Interviewer: What is the target, and where does the binder sit?

Designer: The target is an ester cyclase from the Volvocaceae, possibly one domain of it. A 63-residue minibinder lies across a mostly helical site that mixes hydrophobic and polar side chains. All structures and outcomes here are computed predictions, not measurements, and real binding may differ.

Interviewer: The target sequence is: MWLNACKYRNSMQTFNVHRTRTSLRFARARCHVEIRADAEPPSRMQTTLQRARAYYEDVWSKGLVLKLNSLMAEAHEQHDMVWQPKRVATGRSAMMTGIVAYRSAYPDLVFRVQDLSYSDQSHAVFVSWTARGTNLGPIRDQPPTRQVAEFSGITQLVFDDHDQIKASFVYRCAQSQRLMMFAAALRSQPRSR

The starting binder, our current lead, is: MADFLEQMSPSQRVEAVVALLAAGYGLAKIGLSKKMKEKLEKEFKEQGTTMEEAVKEFKKRQE

Co-folded model of the target and the binder:
């Protein structure tokens, strides 16, 4: 991956605390960490970035919902900041059920991760994503429309001390009222009513 | 949770319940009424399977 250039200075090459490979690992080892049997465990940043990507690519896009048991905290809170700013969906089980409902309505649903940004201060990953699916299944009591739905957004995924997602703050941009039904699959009717 | 499941179509409800059971939630934790449990048993039967068989197959697909 970072075969471009190591941006970090070679400052870890000092002594046995700071003249040994221990204090020098930033300077040297970073340029090749992806190659091989790297001896160092992933940092919290690397771990949470990988988990954020897996949440969208494996769980949402491939339907591997049992991965939520390792990726997401049991007491997870989902905050839909745009469409339902005063409602919080509580529980990993609620997320699992919602994802199943979305994928049932849109069996070809795919999320594409456009960018990931780690925030050390908040122990969070901001994910810029787009999503696309075809409404081939019913939504509540509404029959499928067979229309393609496209939407995009940014989600702040906040991680707990075990590097599991404990809260999600979702900011979605949608041009269609149909898309507003995703997280609120239980909402009755499009807003224009 | 139980209200969410009650508003789903039969096939969606079966799929959601299977996912929850496969994840380790029991029927009691899901909070289903007796009426809904009976409805689910009928819905599984209409699909030609059982909860146990459906969970086993679902776990296989998760690999």

True or false: tyrosine in place of binder Ala23 strengthens binding.

Designer: False; predicted binding gets far weaker. Ala23, in helix 2, rests against target Met96, and its backbone hydrogen-bonds to target Asn69. The variant has no reliable placement, suggesting that a ring cannot fit here.

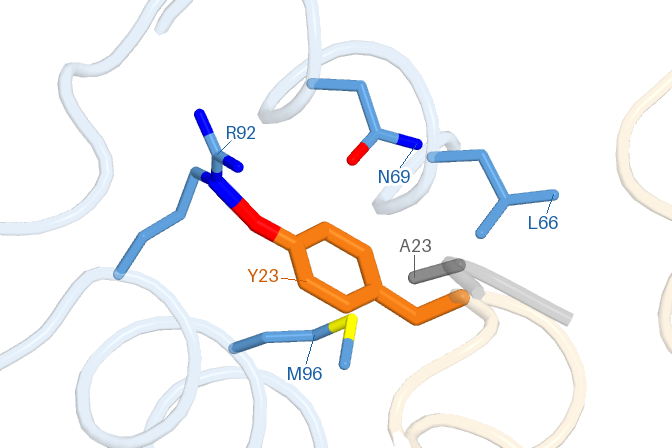
Tyrosine in place of Ala23 near target Asn69 and Met96, with the old side chain gray, the new one orange and target residues blue. Only one of the repeated predictions is pictured each time, with dashes for its possible hydrogen bonds; the discussion ignores those that don't recur across predictions.

Interviewer: Is binding preserved, improved or reduced with asparagine in place of Gln7, tyrosine in place of Glu15 and serine in place of Thr50?

Designer: Reduced, by prediction. In helix 1, the shorter Asn7 largely loses contact with target Arg140. In helix 2, Tyr15 settles against target Val100 and Ser104, which glutamate only grazes. Loop position 50 stays off the interface. No single change can be blamed.

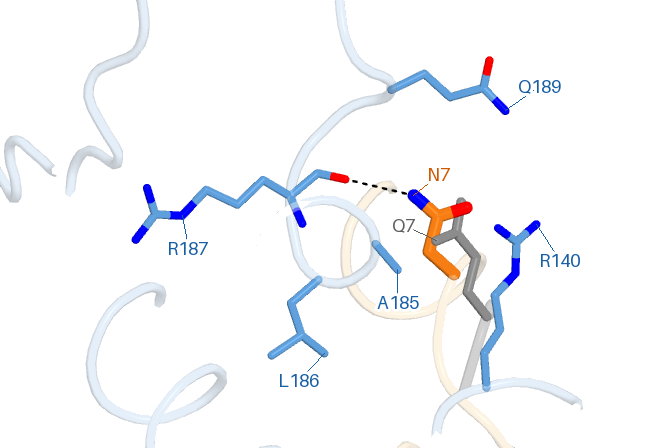
Asparagine in place of Gln7, near target Arg140 and Ala185.

Interviewer: Does binding get worse or better with glutamate in place of Met8, tryptophan in place of Gln12 and tyrosine in place of Gln62?

Designer: Far worse, as modelled. Loop residue 8 trades contact with target Ala101 for a salt bridge to target Arg140. Trp12, in helix 2, covers target Val100, Ala101 and Ser104 but loses a hydrogen bond to the target's Pro138 backbone. Tyr62, in helix 4, loses one to target Gly63. The new contacts apparently cannot offset the losses.

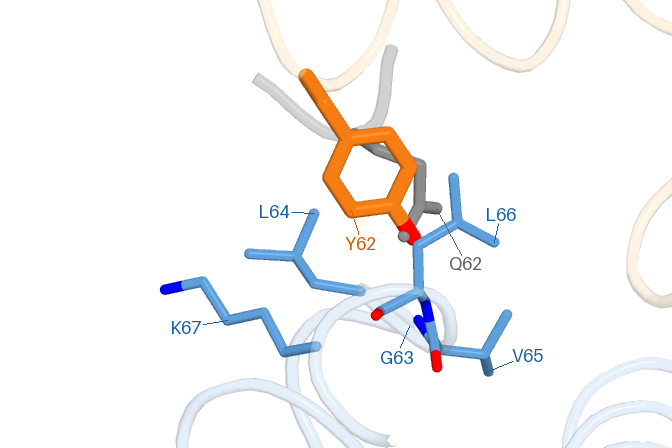
Tyrosine in place of Gln62, beside target Gly63 through Lys67.

Interviewer: Take lysine in place of Gln7, glycine in place of Ala16 and aspartate in place of Phe58. A gain or a loss?

Designer: A large predicted loss, with no dependable pose. Phe58, in helix 4, covers target Val65 and Leu66, an oily patch unsuited to a charge. Glycine may also loosen helix 2, and lysine may repel target Arg140, but this round cannot separate those effects.

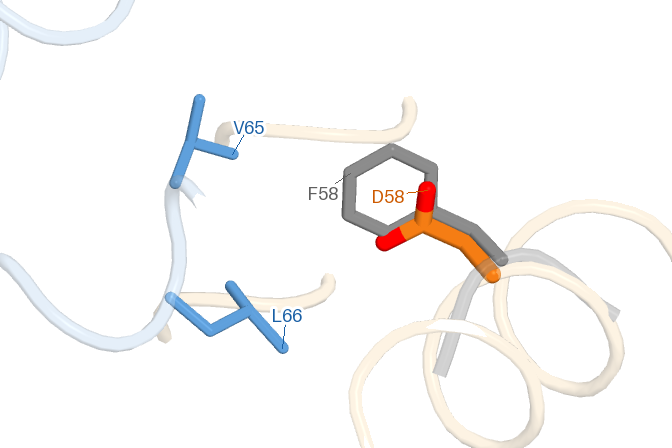
Aspartate in place of Phe58, overlaid on the earlier pose beside target Val65 and Leu66.

Interviewer: True or false: with only tyrosine in place of Gln62, the variant binds less tightly than the current lead.

Designer: True, it is predicted to bind far less tightly. Gln62 hydrogen-bonds to the backbone of target Gly63, Val65 and Leu66. Tyrosine still lies against target Leu64 and Leu66 but bonds only to Val65. Glutamine's amide, both donor and acceptor, probably matches that backbone better.

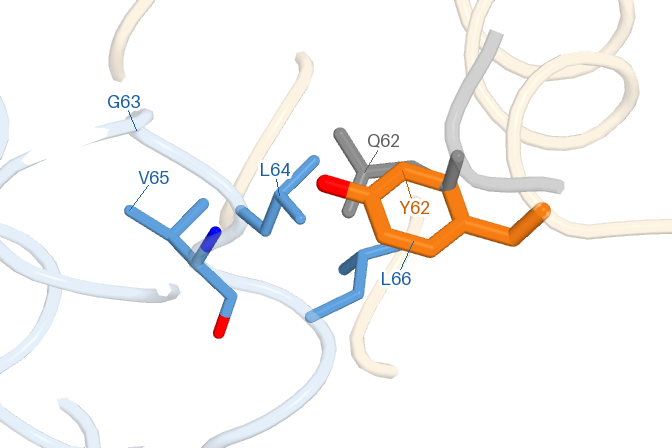
Tyrosine in place of Gln62 beside target Gly63 through Leu66, with the old binder overlaid on the new pose.

Interviewer: With methionine in place of Ser9, does binding go down?

Designer: No, predicted binding stays level. This loop serine skims target Pro138, while methionine leans on both Pro138 and Arg140. The added contact brings no clear benefit, so the starting design remains the current lead.

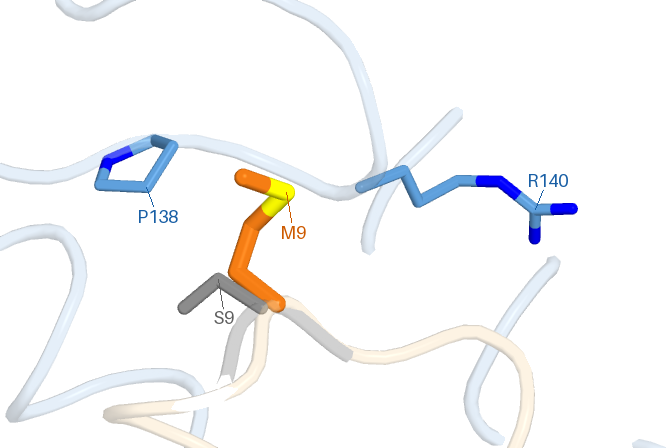
Methionine in place of Ser9, near target Pro138 and Arg140.

Interviewer: True or false: lysine in place of Leu20 strengthens binding.

Designer: False; modelled binding weakens. Leu20, in helix 2, sits against target Ser93. Lysine keeps that contact and adds hydrogen bonds to target Ser93 and Thr97, but these may not repay the cost of drawing its charge out of water.

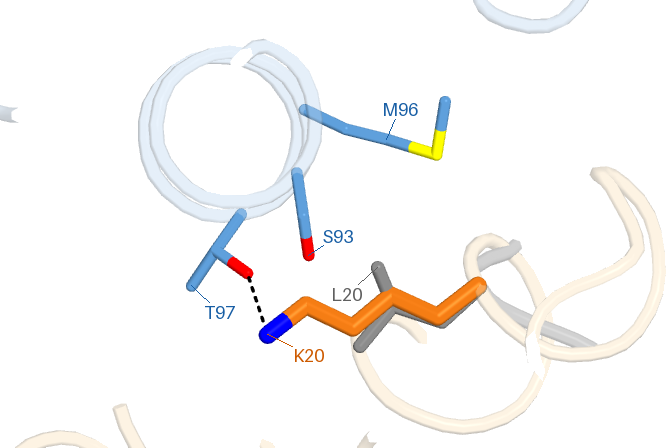
Lysine in place of Leu20, near target Ser93, Met96 and Thr97.

Interviewer: Is binding preserved, improved or reduced with methionine in place of Ala22?

Designer: Greatly reduced in the prediction. Ala22, in helix 2, nestles against target Leu66. With methionine, no convincing complex emerges, probably because the longer side chain lacks room.

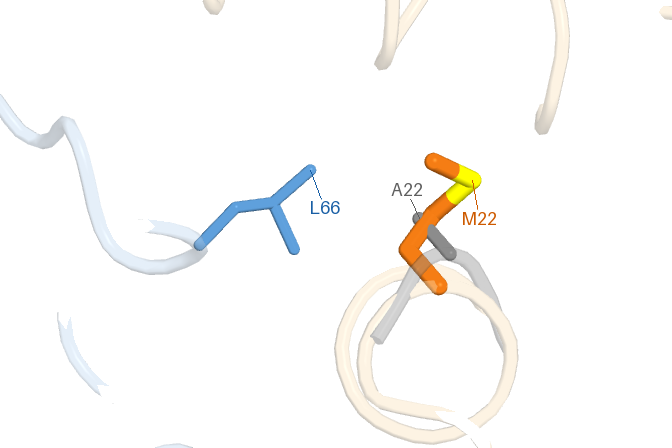
Methionine in place of Ala22, overlaid on the earlier pose beside target Leu66.

Interviewer: Is binding worse or better with tyrosine in place of Met1, histidine in place of Met8 and methionine in place of Ala16?

Designer: Worse, the prediction says. At the binder's tip, Tyr1 exchanges packing against target Ser93 and Thr97 for a hydrogen bond to Ser93, while His8 hardly reaches target Ala101. Met16 meets target Thr97, Val100 and Ala101 more fully than alanine does. Target Thr97 also gains binder Leu20 but loses binder Phe4. Losing the original methionines may outweigh the gains, though neither change is isolated.

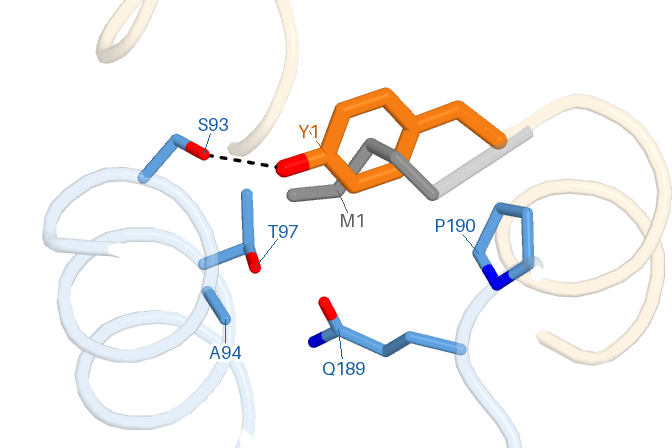
Tyrosine in place of Met1, near target Ser93 and Thr97.

Interviewer: Consider asparagine in place of Tyr25, tyrosine in place of Arg61 and threonine in place of Gln62. A gain or a loss?

Designer: A large computed loss, leaving the binder's position uncertain. In the current lead, loop residue Tyr25 touches target Ser93 and hydrogen-bonds to target Glu74, while Arg61, in helix 4, brushes target Leu64. Shorter side chains at 25 and 62 may fall short of their partners, but any of the changes could contribute.

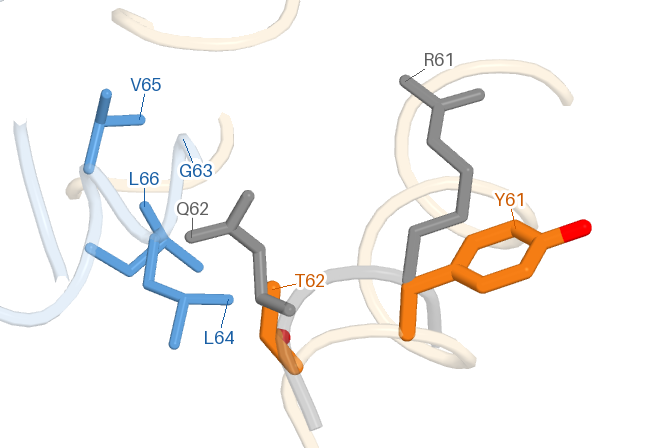
Threonine in place of Gln62 and tyrosine in place of Arg61, overlaid on the earlier pose beside target Gly63 through Leu66.

Interviewer: True or false: tyrosine in place of Phe58 makes binding less tight.

Designer: False; predicted binding is roughly equal. The ring still covers target Leu66, though it loses target Val65, and binder Ala19 loses target Met96. Keeping an aromatic ring here seems sufficient.

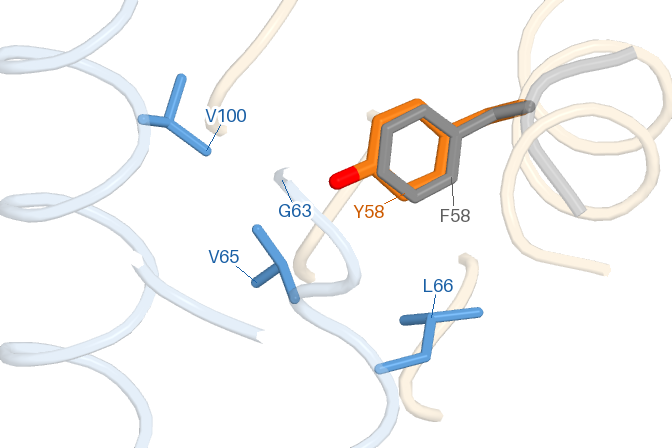
Tyrosine in place of Phe58, near target Val65 and Leu66.

Interviewer: Does binding drop with arginine in place of Lys37?

Designer: No, it is expected to stay level. This helix 3 position keeps its positive charge, and neither side chain has lasting contact with the target.

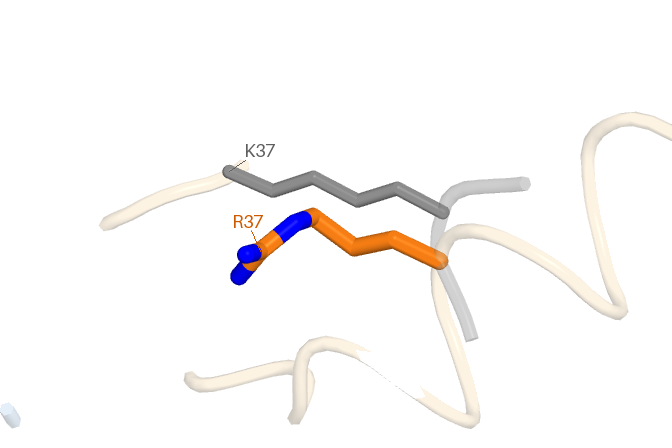
Arginine in place of Lys37, with no target residue close enough to draw.

Interviewer: True or false: tyrosine in place of Phe4 strengthens binding.

Designer: False; computed binding is essentially unchanged. Phe4, in helix 1, contacts target Thr97, Gly98, Ala185 and Leu186, whereas tyrosine retains only Thr97. The contacts don't explain why that costs so little.

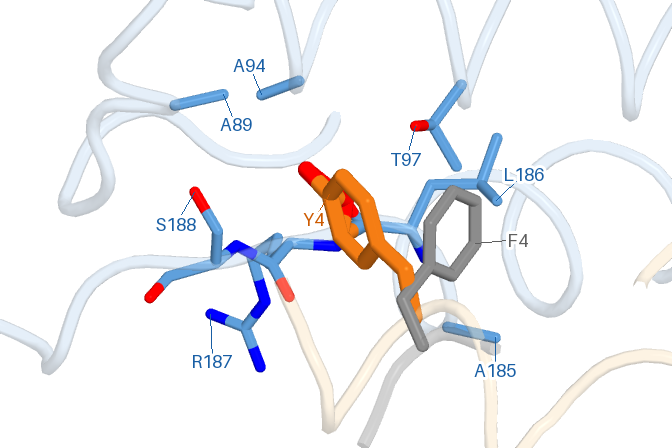
Tyrosine in place of Phe4, near target Thr97, Ala185 and Leu186.

Interviewer: Is binding preserved, improved or reduced with methionine in place of Phe4?

Designer: Improved, by prediction. Methionine keeps target Thr97 and Leu186, gives up Gly98 and Ala185, and reaches Ala94. A flexible hydrophobic chain may fit between these target helices better than either ring. This variant becomes the current lead.

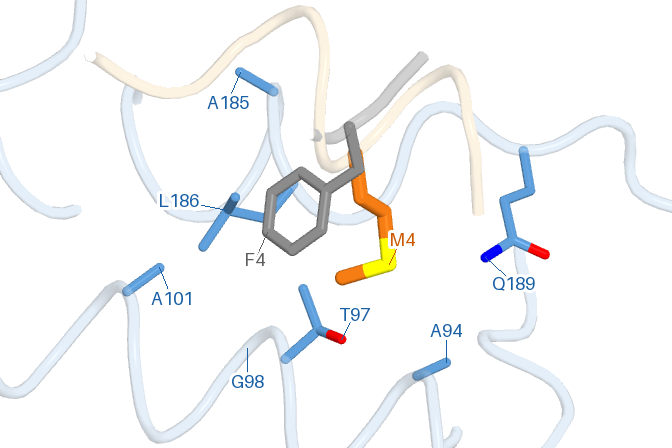
Methionine in place of Phe4, near target Ala94, Thr97 and Leu186.

Interviewer: On that lead, does binding get worse or better with lysine in place of Glu15?

Designer: Neither, as modelled. Glu15 now hydrogen-bonds to target Ser104, while lysine only skims Ser104 and Val100. That bond seems dispensable, and the current lead stands.

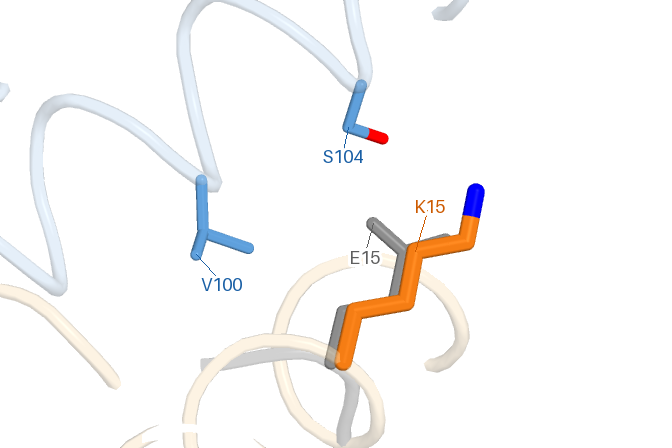
Lysine in place of Glu15, near target Val100 and Ser104.

Interviewer: Is lysine in place of Glu38 a gain or a loss?

Designer: A predicted wash. Neither residue engages the target steadily from helix 3, which probably explains why reversing the charge matters little. The change is not kept.

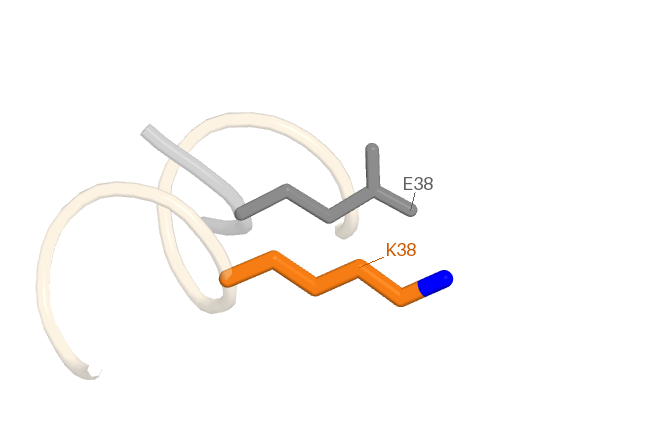
Lysine in place of Glu38, with no target residue close enough to draw.

Interviewer: True or false: with leucine in place of Met8, lysine in place of Glu15 and isoleucine in place of Leu32, the variant binds less tightly than the current lead.

Designer: False; it is predicted to bind more tightly. Met8 lies against target Thr97 and Ala101, whereas Leu8 meets target Phe182, a good hydrophobic partner. Lys15 again gives up the bond to target Ser104, and loop position 32 stays off the interface. Since Lys15 alone is neutral, leucine is a plausible contributor, but its effect is not isolated. All three changes are kept.

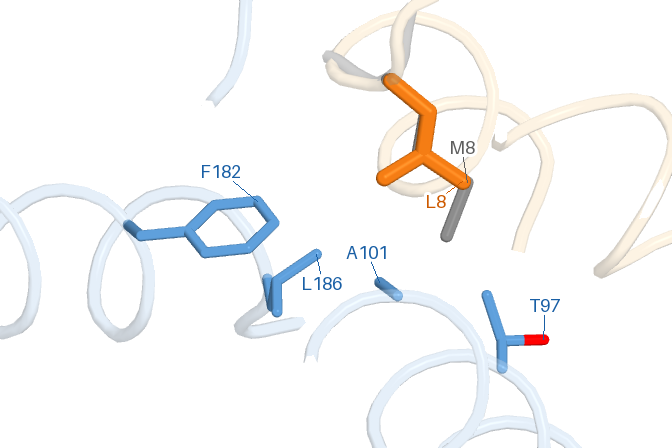
Leucine in place of Met8, near target Thr97, Ala101 and Phe182.

Interviewer: Which design is best overall?

Designer: That one, carrying Met4, Leu8, Lys15 and Ile32. Its interface is confidently modelled, and it is predicted to bind better than the start. Its sequence is: MADMLEQLSPSQRVKAVVALLAAGYGLAKIGISKKMKEKLEKEFKEQGTTMEEAVKEFKKRQE

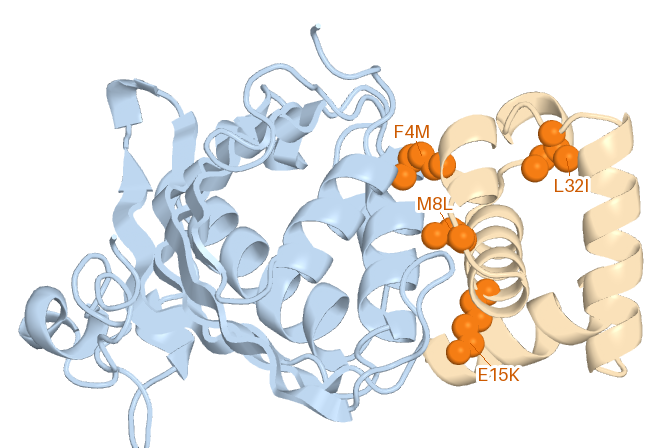
The final complex, with the target pale blue, the binder pale orange and side chains that differ from the start as orange spheres.

Interviewer: What does this target want from a binder?

Designer: The predictions favor nonaromatic hydrophobic side chains near the binder's beginning: Met4 against target Ala94, Thr97 and Leu186 and, less certainly, Leu8 against target Phe182. In helix 2, they favor small alanines at 22 and 23, facing target Leu66 and Met96, and leucine over lysine at 20. In helix 4, they accept phenylalanine or tyrosine at 58 and strongly prefer glutamine to tyrosine at 62, where it bonds to the target backbone. Binder Met1, Gln12 and Tyr25 also line the interface, though the evidence for them comes only from combined changes. Binder positions 9, 15, 37 and 38 tolerate the single changes tried.

The predictions argue against adding bulk at 22 or 23, putting a charge at 20 or possibly 58, and giving up Gln62's hydrogen bonds.